Engineer: The target is the RCK C-terminal domain-containing protein from Actinomycetota, and the binder is a nanobody. Both are numbered sequentially along the chain.
Target sequence: MADDGDDAHRELRRVVDRLRSMPLTRLGLHAVAARVLAQDLADRGADLAGHQRYVVPDVGDAAVGDQVAVTGRDLLVLTGPGDTQWLAGRLRDFRLDL
Starting nanobody: QVQLVESGGGLVQAGGSLRLSCVVSGSTSSISSMGWYRQAPGKQRELVAAITSSGRTYYVDSVKGRFTISKDNAKKTVYLQMNSLKPEDTADYFCNLDFRESPDGGVWGQGTQVTVSS

Modelled complex:
Amino acid sequence: MADDGDDAHRELRRVVDRLRSMPLTRLGLHAVAARVLAQDLADRGADLAGHQRYVVPDVGDAAVGDQVAVTGRDLLVLTGPGDTQWLAGRLRDFRLDL
Amino acid sequence: QVQLVESGGGLVQAGGSLRLSCVVSGSTSSISSMGWYRQAPGKQRELVAAITSSGRTYYVDSVKGRFTISKDNAKKTVYLQMNSLKPEDTADYFCNLDFRESPDGGVWGQGTQVTVSS
């Protein structure tokens, strides 16, 4: 509970590392799911910041790890330590399907 | 050793439907995701749909609302229901699956041809 922020950072690192290290032939099955994850993170961050939502662009399968990293790090900054349960859970659920 | 056999392809008129099947044989305990790809002549192979071990489904935009991926764990089978078919859907369709522990990537089937006539 007090460490939910640490859990979310750890889950983000795990997801990003897996996506960045995955061979392209495996990444294809996960790339749409990873873009949906990045979009969910971006939407949450935009909502918290009071900004209009934007589309995370599809710029190829090789970019999905970086897209999750950027949207996740932005969201961690906005969420603060006491409000990361959704993020940690979302990331863990995605990681367990990898 | 895991093997995939696709079936269900054929010739169909635009607007029609087909159901593809992919039967998985061998050990399946480490499979994380399964999916369908397609390859039209002269084009790169592209993802169509994926289903995760937890049952979540994902689709590329061009097939959303028309195609449905599903699985039957008891039969070790992944399905692709294709409705409202268009000539642009004409391609070889390949089943693919991913192993959590595989260093070399996933396993591919030999494909099944889908031809949609106008």
């Amino acid at each position: 509970m007090a460490d939910d922020g640490d859990d979310a950072h750890r889950e983000l690192r795990r997801v990003v590392d897996r996506l960045r290290s995955m061979p392209l032939t495996r990444l294809g099955l996960h790339a749409v799911a990873a873009r949906v994850l990045a979009q969910d993170l971006a939407d949450r961050g935009a909502d918290l910041a009071g900004h209009q939502r934007y589309v995370v662009p599809d710029v190829g399968d090789a970019a999905v790890g970086d897209q999750v990293a950027v949207t996740g790090r932005d969201l961690l900054v906005l969420t603060g330590p006491g409000d990361t349960q959704w993020l940690a859970g979302r990331l863990r659920d995605f990681r367990l399907d990898l | 050793q895991v093997q995939l056999v696709e079936s269900g392809g054929g010739l169909v008129q635009a607007g029609g439907s087909l159901r593809l099947s992919c039967v998985v044989s061998g050990s399946t305990s480490s499979i994380s995701s399964m999916g369908w790809y397609r390859q039209a002549p002269g084009k790169q192979r592209e993802l169509v749909a994926a289903i995760t071990s937890s049952g979540r489904t994902y689709y590329v935009d061009s097939v959303k609302g028309r195609f449905t991926i599903s699985k039957d764990n008891a039969k070790k089978t992944v399905y692709l229901q294709m409705n409202s078919l268009k000539p642009e859907d004409t391609a070889d369709y390949f089943c693919n699956l991913d192993f959590r522990e595989s260093p070399d990537g996933g396993v591919w089937g030999q494909g099944t041809q889908v031809t949609v006539s106008s």
Everything said here about structure, contacts or binding is the output of a prediction model; no assay has tested any of it.

Engineer: The first candidate makes three mutations in CDR3: S102->V, D104->Y and G105->T. What do the old residues do?

Analyst: They sit at the edge of the interface. S102 lightly touches the target's R26, D104 its T25, and G105 both. The candidate ranks far worse than the starting design, which stays the baseline. The model finds no reliable placement for it, so there are no new contacts to read. All three side chains grow, and the added bulk may crowd this edge, but the mutations can't be separated.

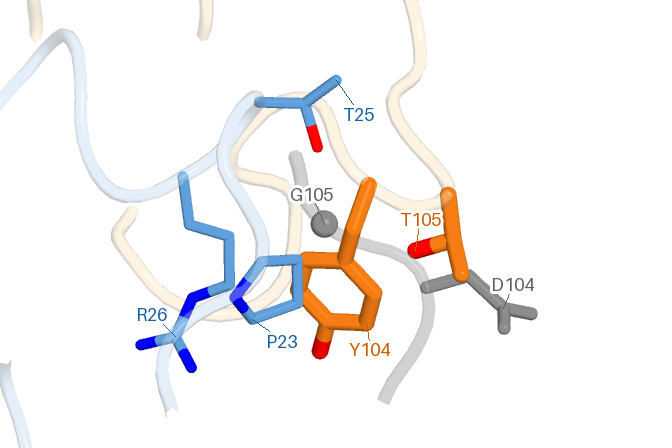
D104->Y and G105->T near target residues P23, T25 and R26, with old side chains gray, new ones orange and the target blue. In every panel, a dashed line is a polar contact in that particular model; the discussion ignores those that don't recur across predictions.

Engineer: Next come two CDR2 mutations, T52->V and R56->G.

Analyst: Both old residues work on the target's D97. T52 H-bonds to it and packs against it, while R56 forms a salt bridge with it. Predicted affinity is much lower with the pair, and the baseline is unchanged. The binding pose is lost. Valine has no hydroxyl and glycine no charge, so D97 probably loses polar partners, though the blame can't be divided.

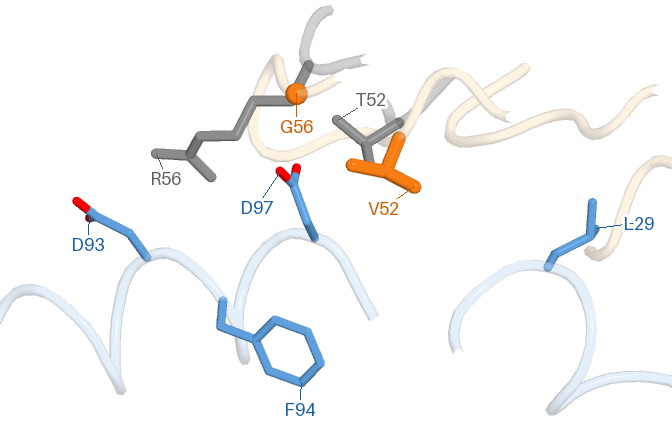
T52->V and R56->G, with target residues L29, D93, F94 and D97.

Engineer: Now a single CDR3 mutation, F99->L.

Analyst: F99 meets the target through its backbone, which H-bonds to R26. With leucine there, the candidate ranks better and becomes the baseline, so L99 is carried forward. Oddly, L99 shows no lasting contact with the target, and the H-bond to R26 is gone. The contacts don't explain the gain.

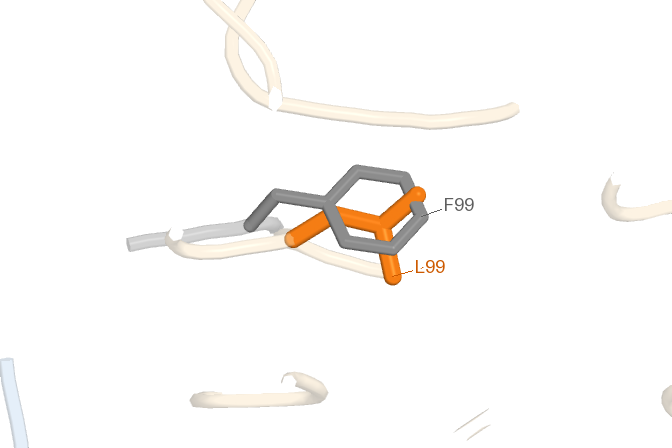
F99->L in CDR3, with no target residue close enough to be drawn.

Engineer: On that baseline, the next candidate combines S32->N in CDR1 with S54->D in CDR2.

Analyst: In the baseline, the S32 side chain H-bonds to the backbone of the target's D97 and L98. S54 H-bonds to D97 through both backbone and side chain. The result is far worse, so neither mutation is kept, and the model no longer settles on a pose. S54->D sets a negative charge against the negative D97, a likely source of repulsion, but S32->N may contribute too.

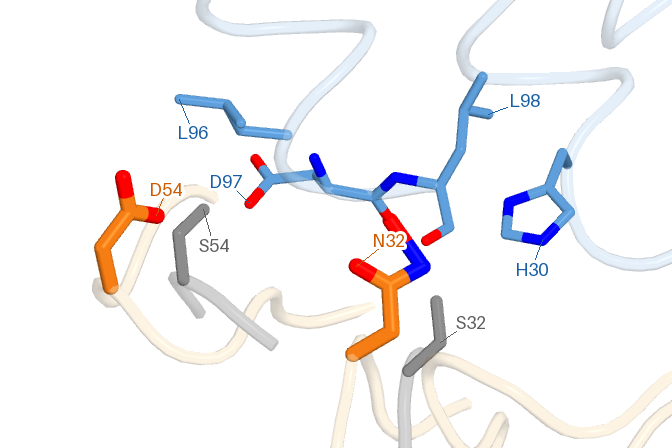
S32->N and S54->D, with target residues H30, L96, D97 and L98.

Engineer: Three CDR3 mutations follow: L99->D, R100->S and G106->T.

Analyst: Only R100 has a firm contact to lose. Its side chain H-bonds to the backbone of the target's L96 and L98, while L99 and G106 have no steady partner. This candidate also ranks far worse, with no dependable pose, and the baseline stands. Losing arginine's long, charged side chain may matter most, but this triple can't show that.

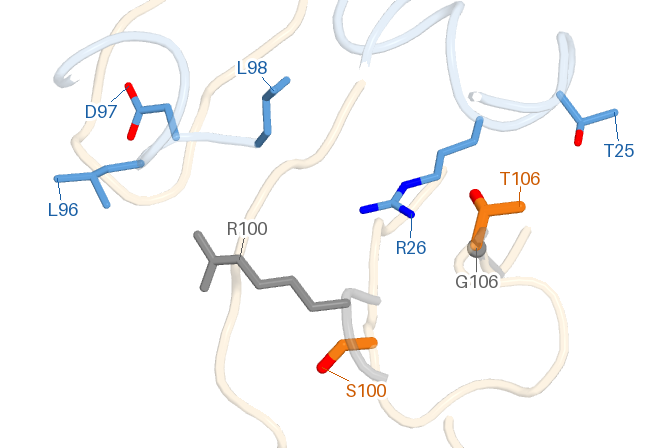
R100->S and G106->T, with target residues T25, R26, L96, D97 and L98.

Engineer: Then R100->S is tried alone, with L99 and G106 left as they are.

Analyst: The contacts at stake are the same H-bonds to the backbone of L96 and L98. Predicted affinity drops sharply and no trustworthy pose remains, so R100 stays. Here the effect belongs to one mutation. In this setting, serine is probably too short to stand in for arginine.

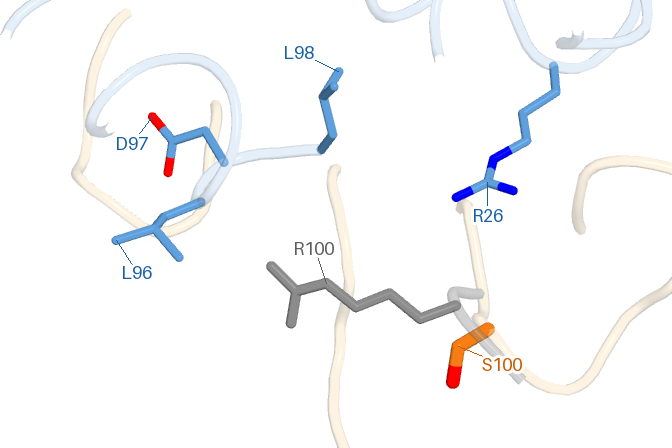
R100->S in CDR3, with target residues R26, L96, D97 and L98.

Engineer: The next candidate carries S32->T and S33->P in CDR1, plus T57->A in CDR2.

Analyst: S32 H-bonds to the backbone of D97 and L98, S33 packs against the target's L29, and T57 has no steady contact. The combination is much worse than the baseline, which is kept, and the interface can't be placed with confidence. Proline is rigid and may disturb the CDR1 loop, but that is only a suspicion with three mutations present.

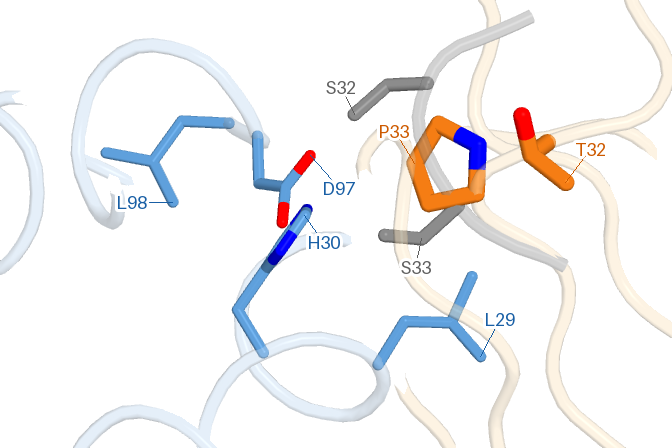
S32->T and S33->P, with target residues L29, H30, D97 and L98.

Engineer: S32->L comes next, by itself.

Analyst: That replaces the serine whose side chain H-bonds to the backbone of D97 and L98. It ranks far worse, the pose dissolves, and S32 remains in the baseline. Leucine is bulkier and can't form those H-bonds, which probably explains the loss.

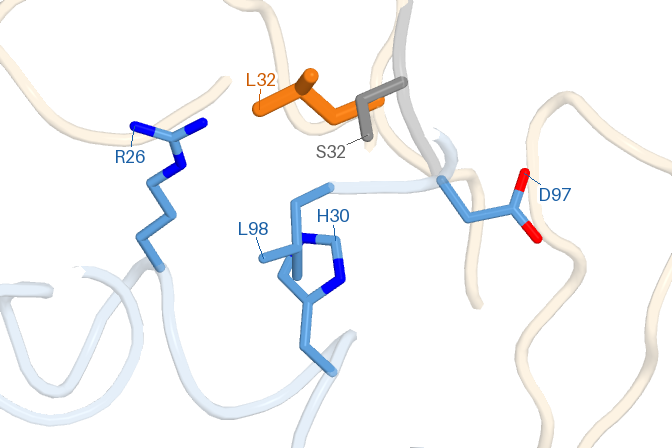
S32->L in CDR1, with target residues R26, H30, D97 and L98.

Engineer: Now a pair on two loops: I31->R in CDR1 and G106->T in CDR3.

Analyst: Neither I31 nor G106 has a steady contact in the baseline. The pair ranks better, so R31 and T106 are both carried forward. T106 now packs against the target's R26, and the backbone of L99 H-bonds to R26. R31 itself finds no lasting partner. There is a cost: S32 loses its H-bond to the backbone of D97, and S33 its packing against L29. The larger threonine side chain may help by covering R26, but the pair doesn't isolate it.

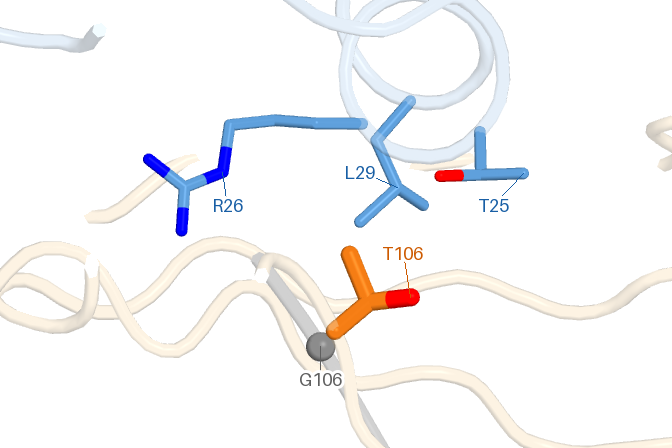
G106->T in CDR3, with target residues T25, R26 and L29.

Engineer: On this new baseline, R100->S is tried alone again.

Analyst: R100 still H-bonds to the backbone of L96 and L98. The candidate ranks worse, though the fall is smaller than before, and R100 is retained. S100 only grazes R26. As before, the shorter side chain probably can't recover arginine's contacts in this setting.

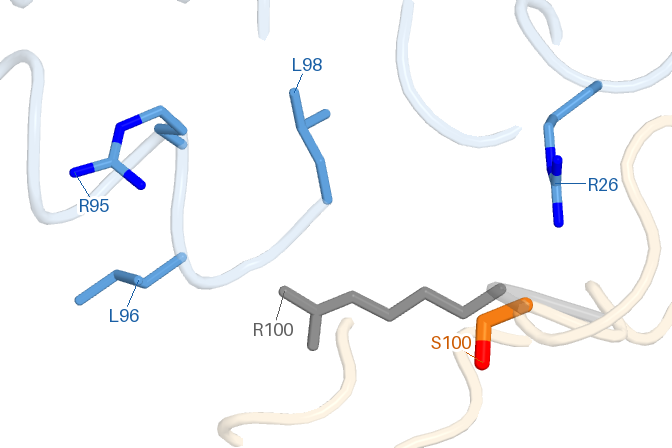
R100->S in CDR3, with target residues R26, R95, L96 and L98.

Engineer: Next are R56->K and Y58->A in CDR2, with R100->D in CDR3.

Analyst: All three old residues are engaged: R56 in a salt bridge with D97, Y58 packed against V32, A33 and V36, and R100 H-bonded to the backbone of L96 and L98. Predicted affinity is far lower, and the baseline holds. The nanobody also sits differently. K56 makes only slight contact with L29, A58 packs against T25 and L29, and D100 packs against L96 while its backbone H-bonds to R95. Alanine offers far less surface than tyrosine, a plausible contributor, but the shifted pose blurs any single cause.

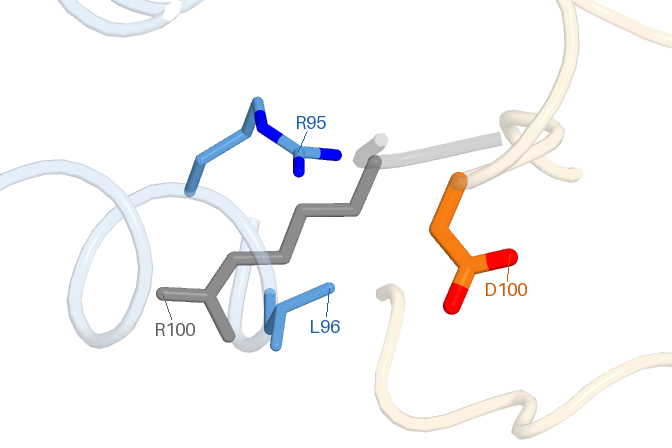
R100->D in CDR3, with target residues R95 and L96.

Engineer: Then a triple: S32->T in CDR1, with L99->D and R100->S in CDR3.

Analyst: S32 no longer has a steady contact in this baseline. L99 H-bonds to R26 through its backbone, and the R100 side chain H-bonds to the backbone of L96 and L98. The triple ranks better, so T32, D99 and S100 all join the baseline. D99 keeps the backbone H-bond to R26, and S100 H-bonds to the backbone of L98. Elsewhere, R31 gains H-bonds to the backbone of R95 and L98, and A50 packs against L29, while D98 loses its packing against R26. R31 may now do part of the work R100 did, but which mutation matters most is unresolved.

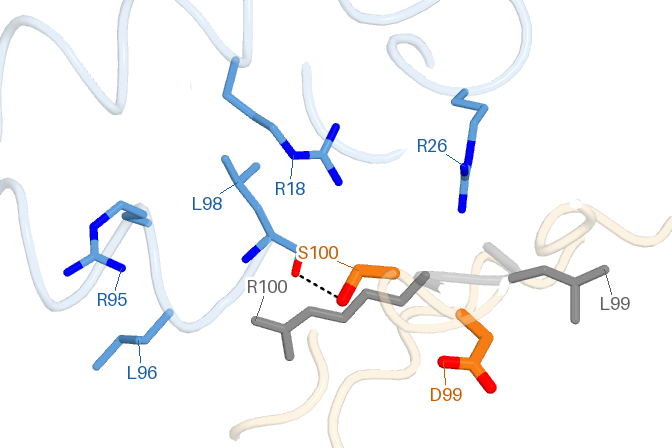
L99->D and R100->S, with target residues R18, R26, R95, L96 and L98.

Engineer: From there, R31->E in CDR1 is paired with D99->W in CDR3.

Analyst: R31 now H-bonds to the backbone of R95, L96 and L98, and the backbone of D99 to R26. The pair ranks much worse, with no pose to rely on, so R31 and D99 stay. Glutamate reverses the charge beside R95 and tryptophan is far bulkier than aspartate; either could hurt.

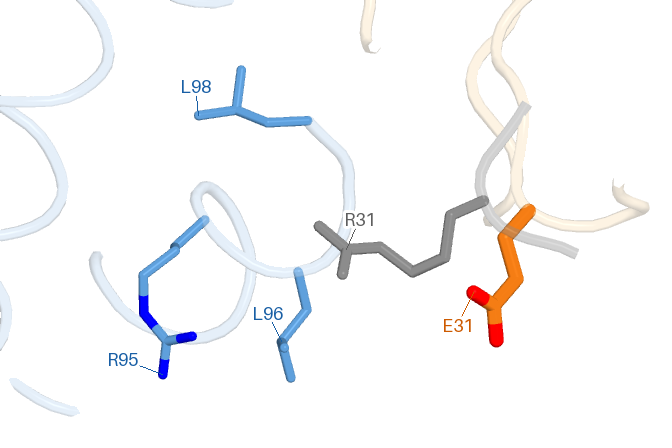
R31->E in CDR1, with target residues R95, L96 and L98.

Engineer: What about Y59->L in CDR2 together with D98->A in CDR3?

Analyst: Y59 brushes V32. D98 does more, with a salt bridge to R26 and an H-bond to H30. Without them, predicted affinity falls a long way, no clear pose emerges, and the baseline is unchanged. Alanine has no charge to offer R26, a likely part of the problem, though Y59->L isn't cleared.

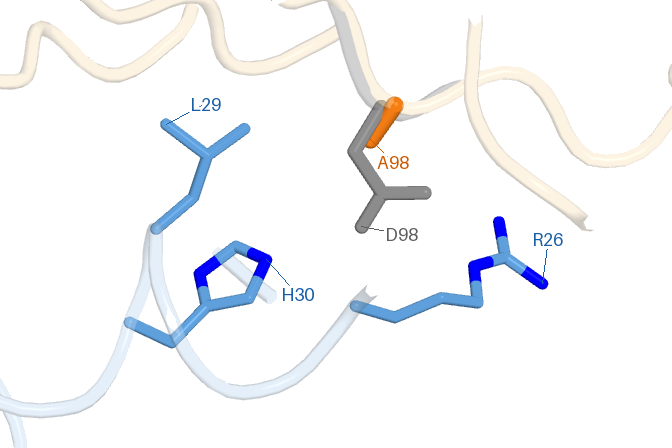
D98->A in CDR3, with target residues R26, L29 and H30.

Engineer: A single mutation now, G35->S in CDR1.

Analyst: G35 has only a faint contact with L29. Even so, the candidate ranks far worse, the pose becomes unreliable, and glycine stays. With nothing else changed, the loss is due to this mutation. Even serine's small side chain may be too much here.

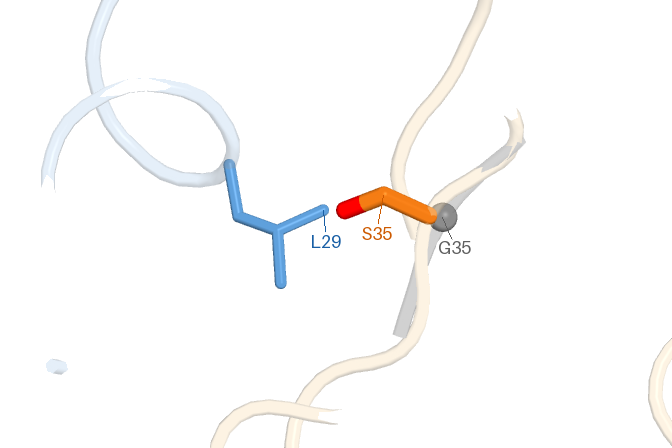
G35->S in CDR1, with target residue L29.

Engineer: The next candidate has Y59->V in CDR2 and N96->D in CDR3.

Analyst: Y59 makes its slight contact with V32, and N96 packs against L29. This is another large drop, again without a usable pose, and neither mutation is kept. N96->D places a negative charge beside a greasy leucine, which is probably unfavorable, but Y59->V is a second suspect.

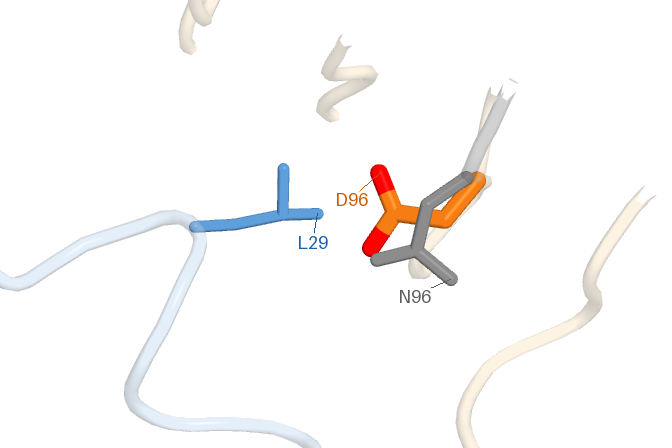
N96->D in CDR3, with target residue L29.

Engineer: Next is a triple, R31->G in CDR1 with A50->P and Y58->F in CDR2.

Analyst: R31 H-bonds to the backbone of R95, L96 and L98, A50 packs against L29, and Y58 against V32, A33 and V36. The triple ranks far worse, and the baseline stays. This time the contacts can be read. P50 still packs against L29, F58 keeps V32 and A33 but not V36, and D98 packs against R26. G31 retains only a trace of contact with L98. Glycine has no side chain to make R31's H-bonds, the clearest loss, though not a proven cause.

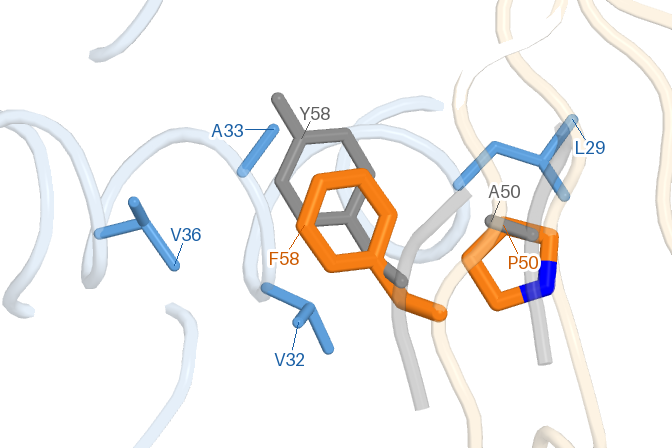
A50->P and Y58->F, with target residues L29, V32, A33 and V36.

Engineer: Three neighbors in CDR2 change next: T52->V, S53->R and S54->I.

Analyst: All three old residues H-bond to D97, S54 through its backbone as well, and T52 also packs against it. Replacing them together makes the ranking much worse. The model can't place the result, so all three return. Valine and isoleucine lack the hydroxyls that can H-bond to D97, which probably contributes.

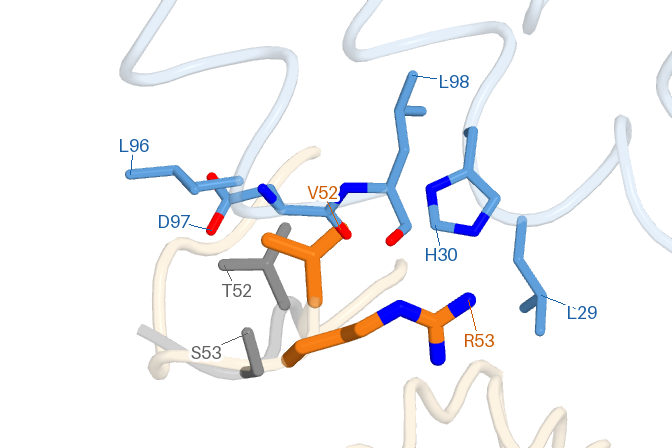
T52->V and S53->R, with target residues L29, H30, L96, D97 and L98.

Engineer: And Y58->G in CDR2 with L97->N and D98->N in CDR3?

Analyst: Y58 packs against V32, A33 and V36, L97 lightly meets L29, and D98 holds R26 by a salt bridge and H30 by an H-bond. Predicted affinity is far lower, the pose is lost, and the baseline stands. Glycine removes the aromatic ring and asparagine the negative charge, so two good contacts probably weaken at once.

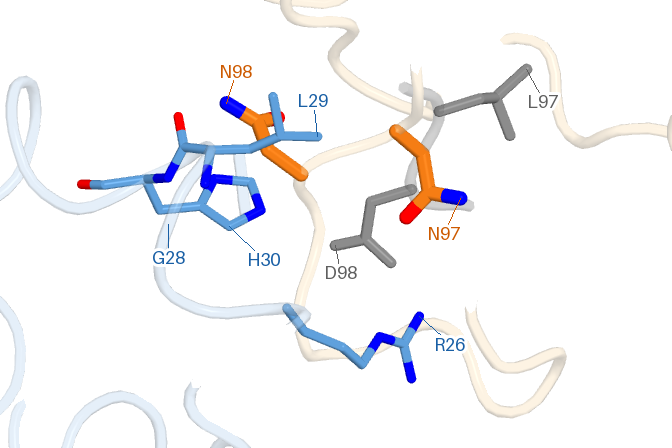
L97->N and D98->N, with target residues R26, G28, L29 and H30.

Engineer: Which design is best overall, and how does it differ from the start?

Analyst: It is the baseline set by the S32->T, L99->D, R100->S triple. Against the start it carries I31->R, S32->T, F99->D, R100->S and G106->T. It ranks far better than the start, and its predicted interface is confident.
Best design: QVQLVESGGGLVQAGGSLRLSCVVSGSTSSRTSMGWYRQAPGKQRELVAAITSSGRTYYVDSVKGRFTISKDNAKKTVYLQMNSLKPEDTADYFCNLDDSESPDGTVWGQGTQVTVSS

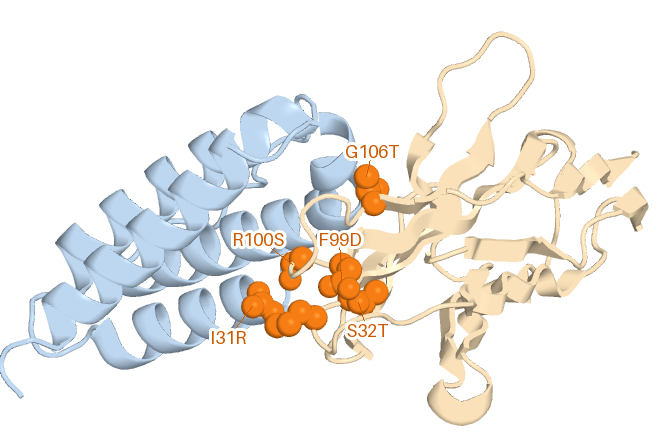
The whole final complex, with the target pale blue, the binder pale orange and the side chains that differ from the start as orange spheres.

Engineer: What does this target want from a binder?

Analyst: The predictions favor three kinds of contact. First, the target's D97 wants small hydroxyl side chains from CDR2: T52, S53 and S54. Greasy replacements at 52 and 54, or an acid at 54, appear only in losing candidates, though always alongside other mutations.

Second, the greasy patch of L29, V32, A33 and V36 wants a tyrosine at 58, helped by Y37, L47 and A50. Alanine, glycine and phenylalanine at 58 all sit in losing combinations. N96 also packs against L29, and an acid there is suspect.

Third, R26 wants an acid at 98, which also reaches H30. Alanine and asparagine both fail there, again in company. T106 adds packing against R26. Nearby, an arginine at 31 can H-bond to the backbone of R95, L96 and L98, and neither glutamate nor glycine is favored in its place.

Some positions depend on their surroundings. R100->S alone loses twice, yet serine belongs to the best design alongside T32 and D99. Position 99 accepts phenylalanine, leucine or aspartate, and its recorded contact is through the backbone. R56 is unsettled: it starts in a salt bridge with D97 but ends near the target's R90, a like charge.

The clearest warnings come from single mutations: keep G35 free of a side chain, and keep leucine out of position 32.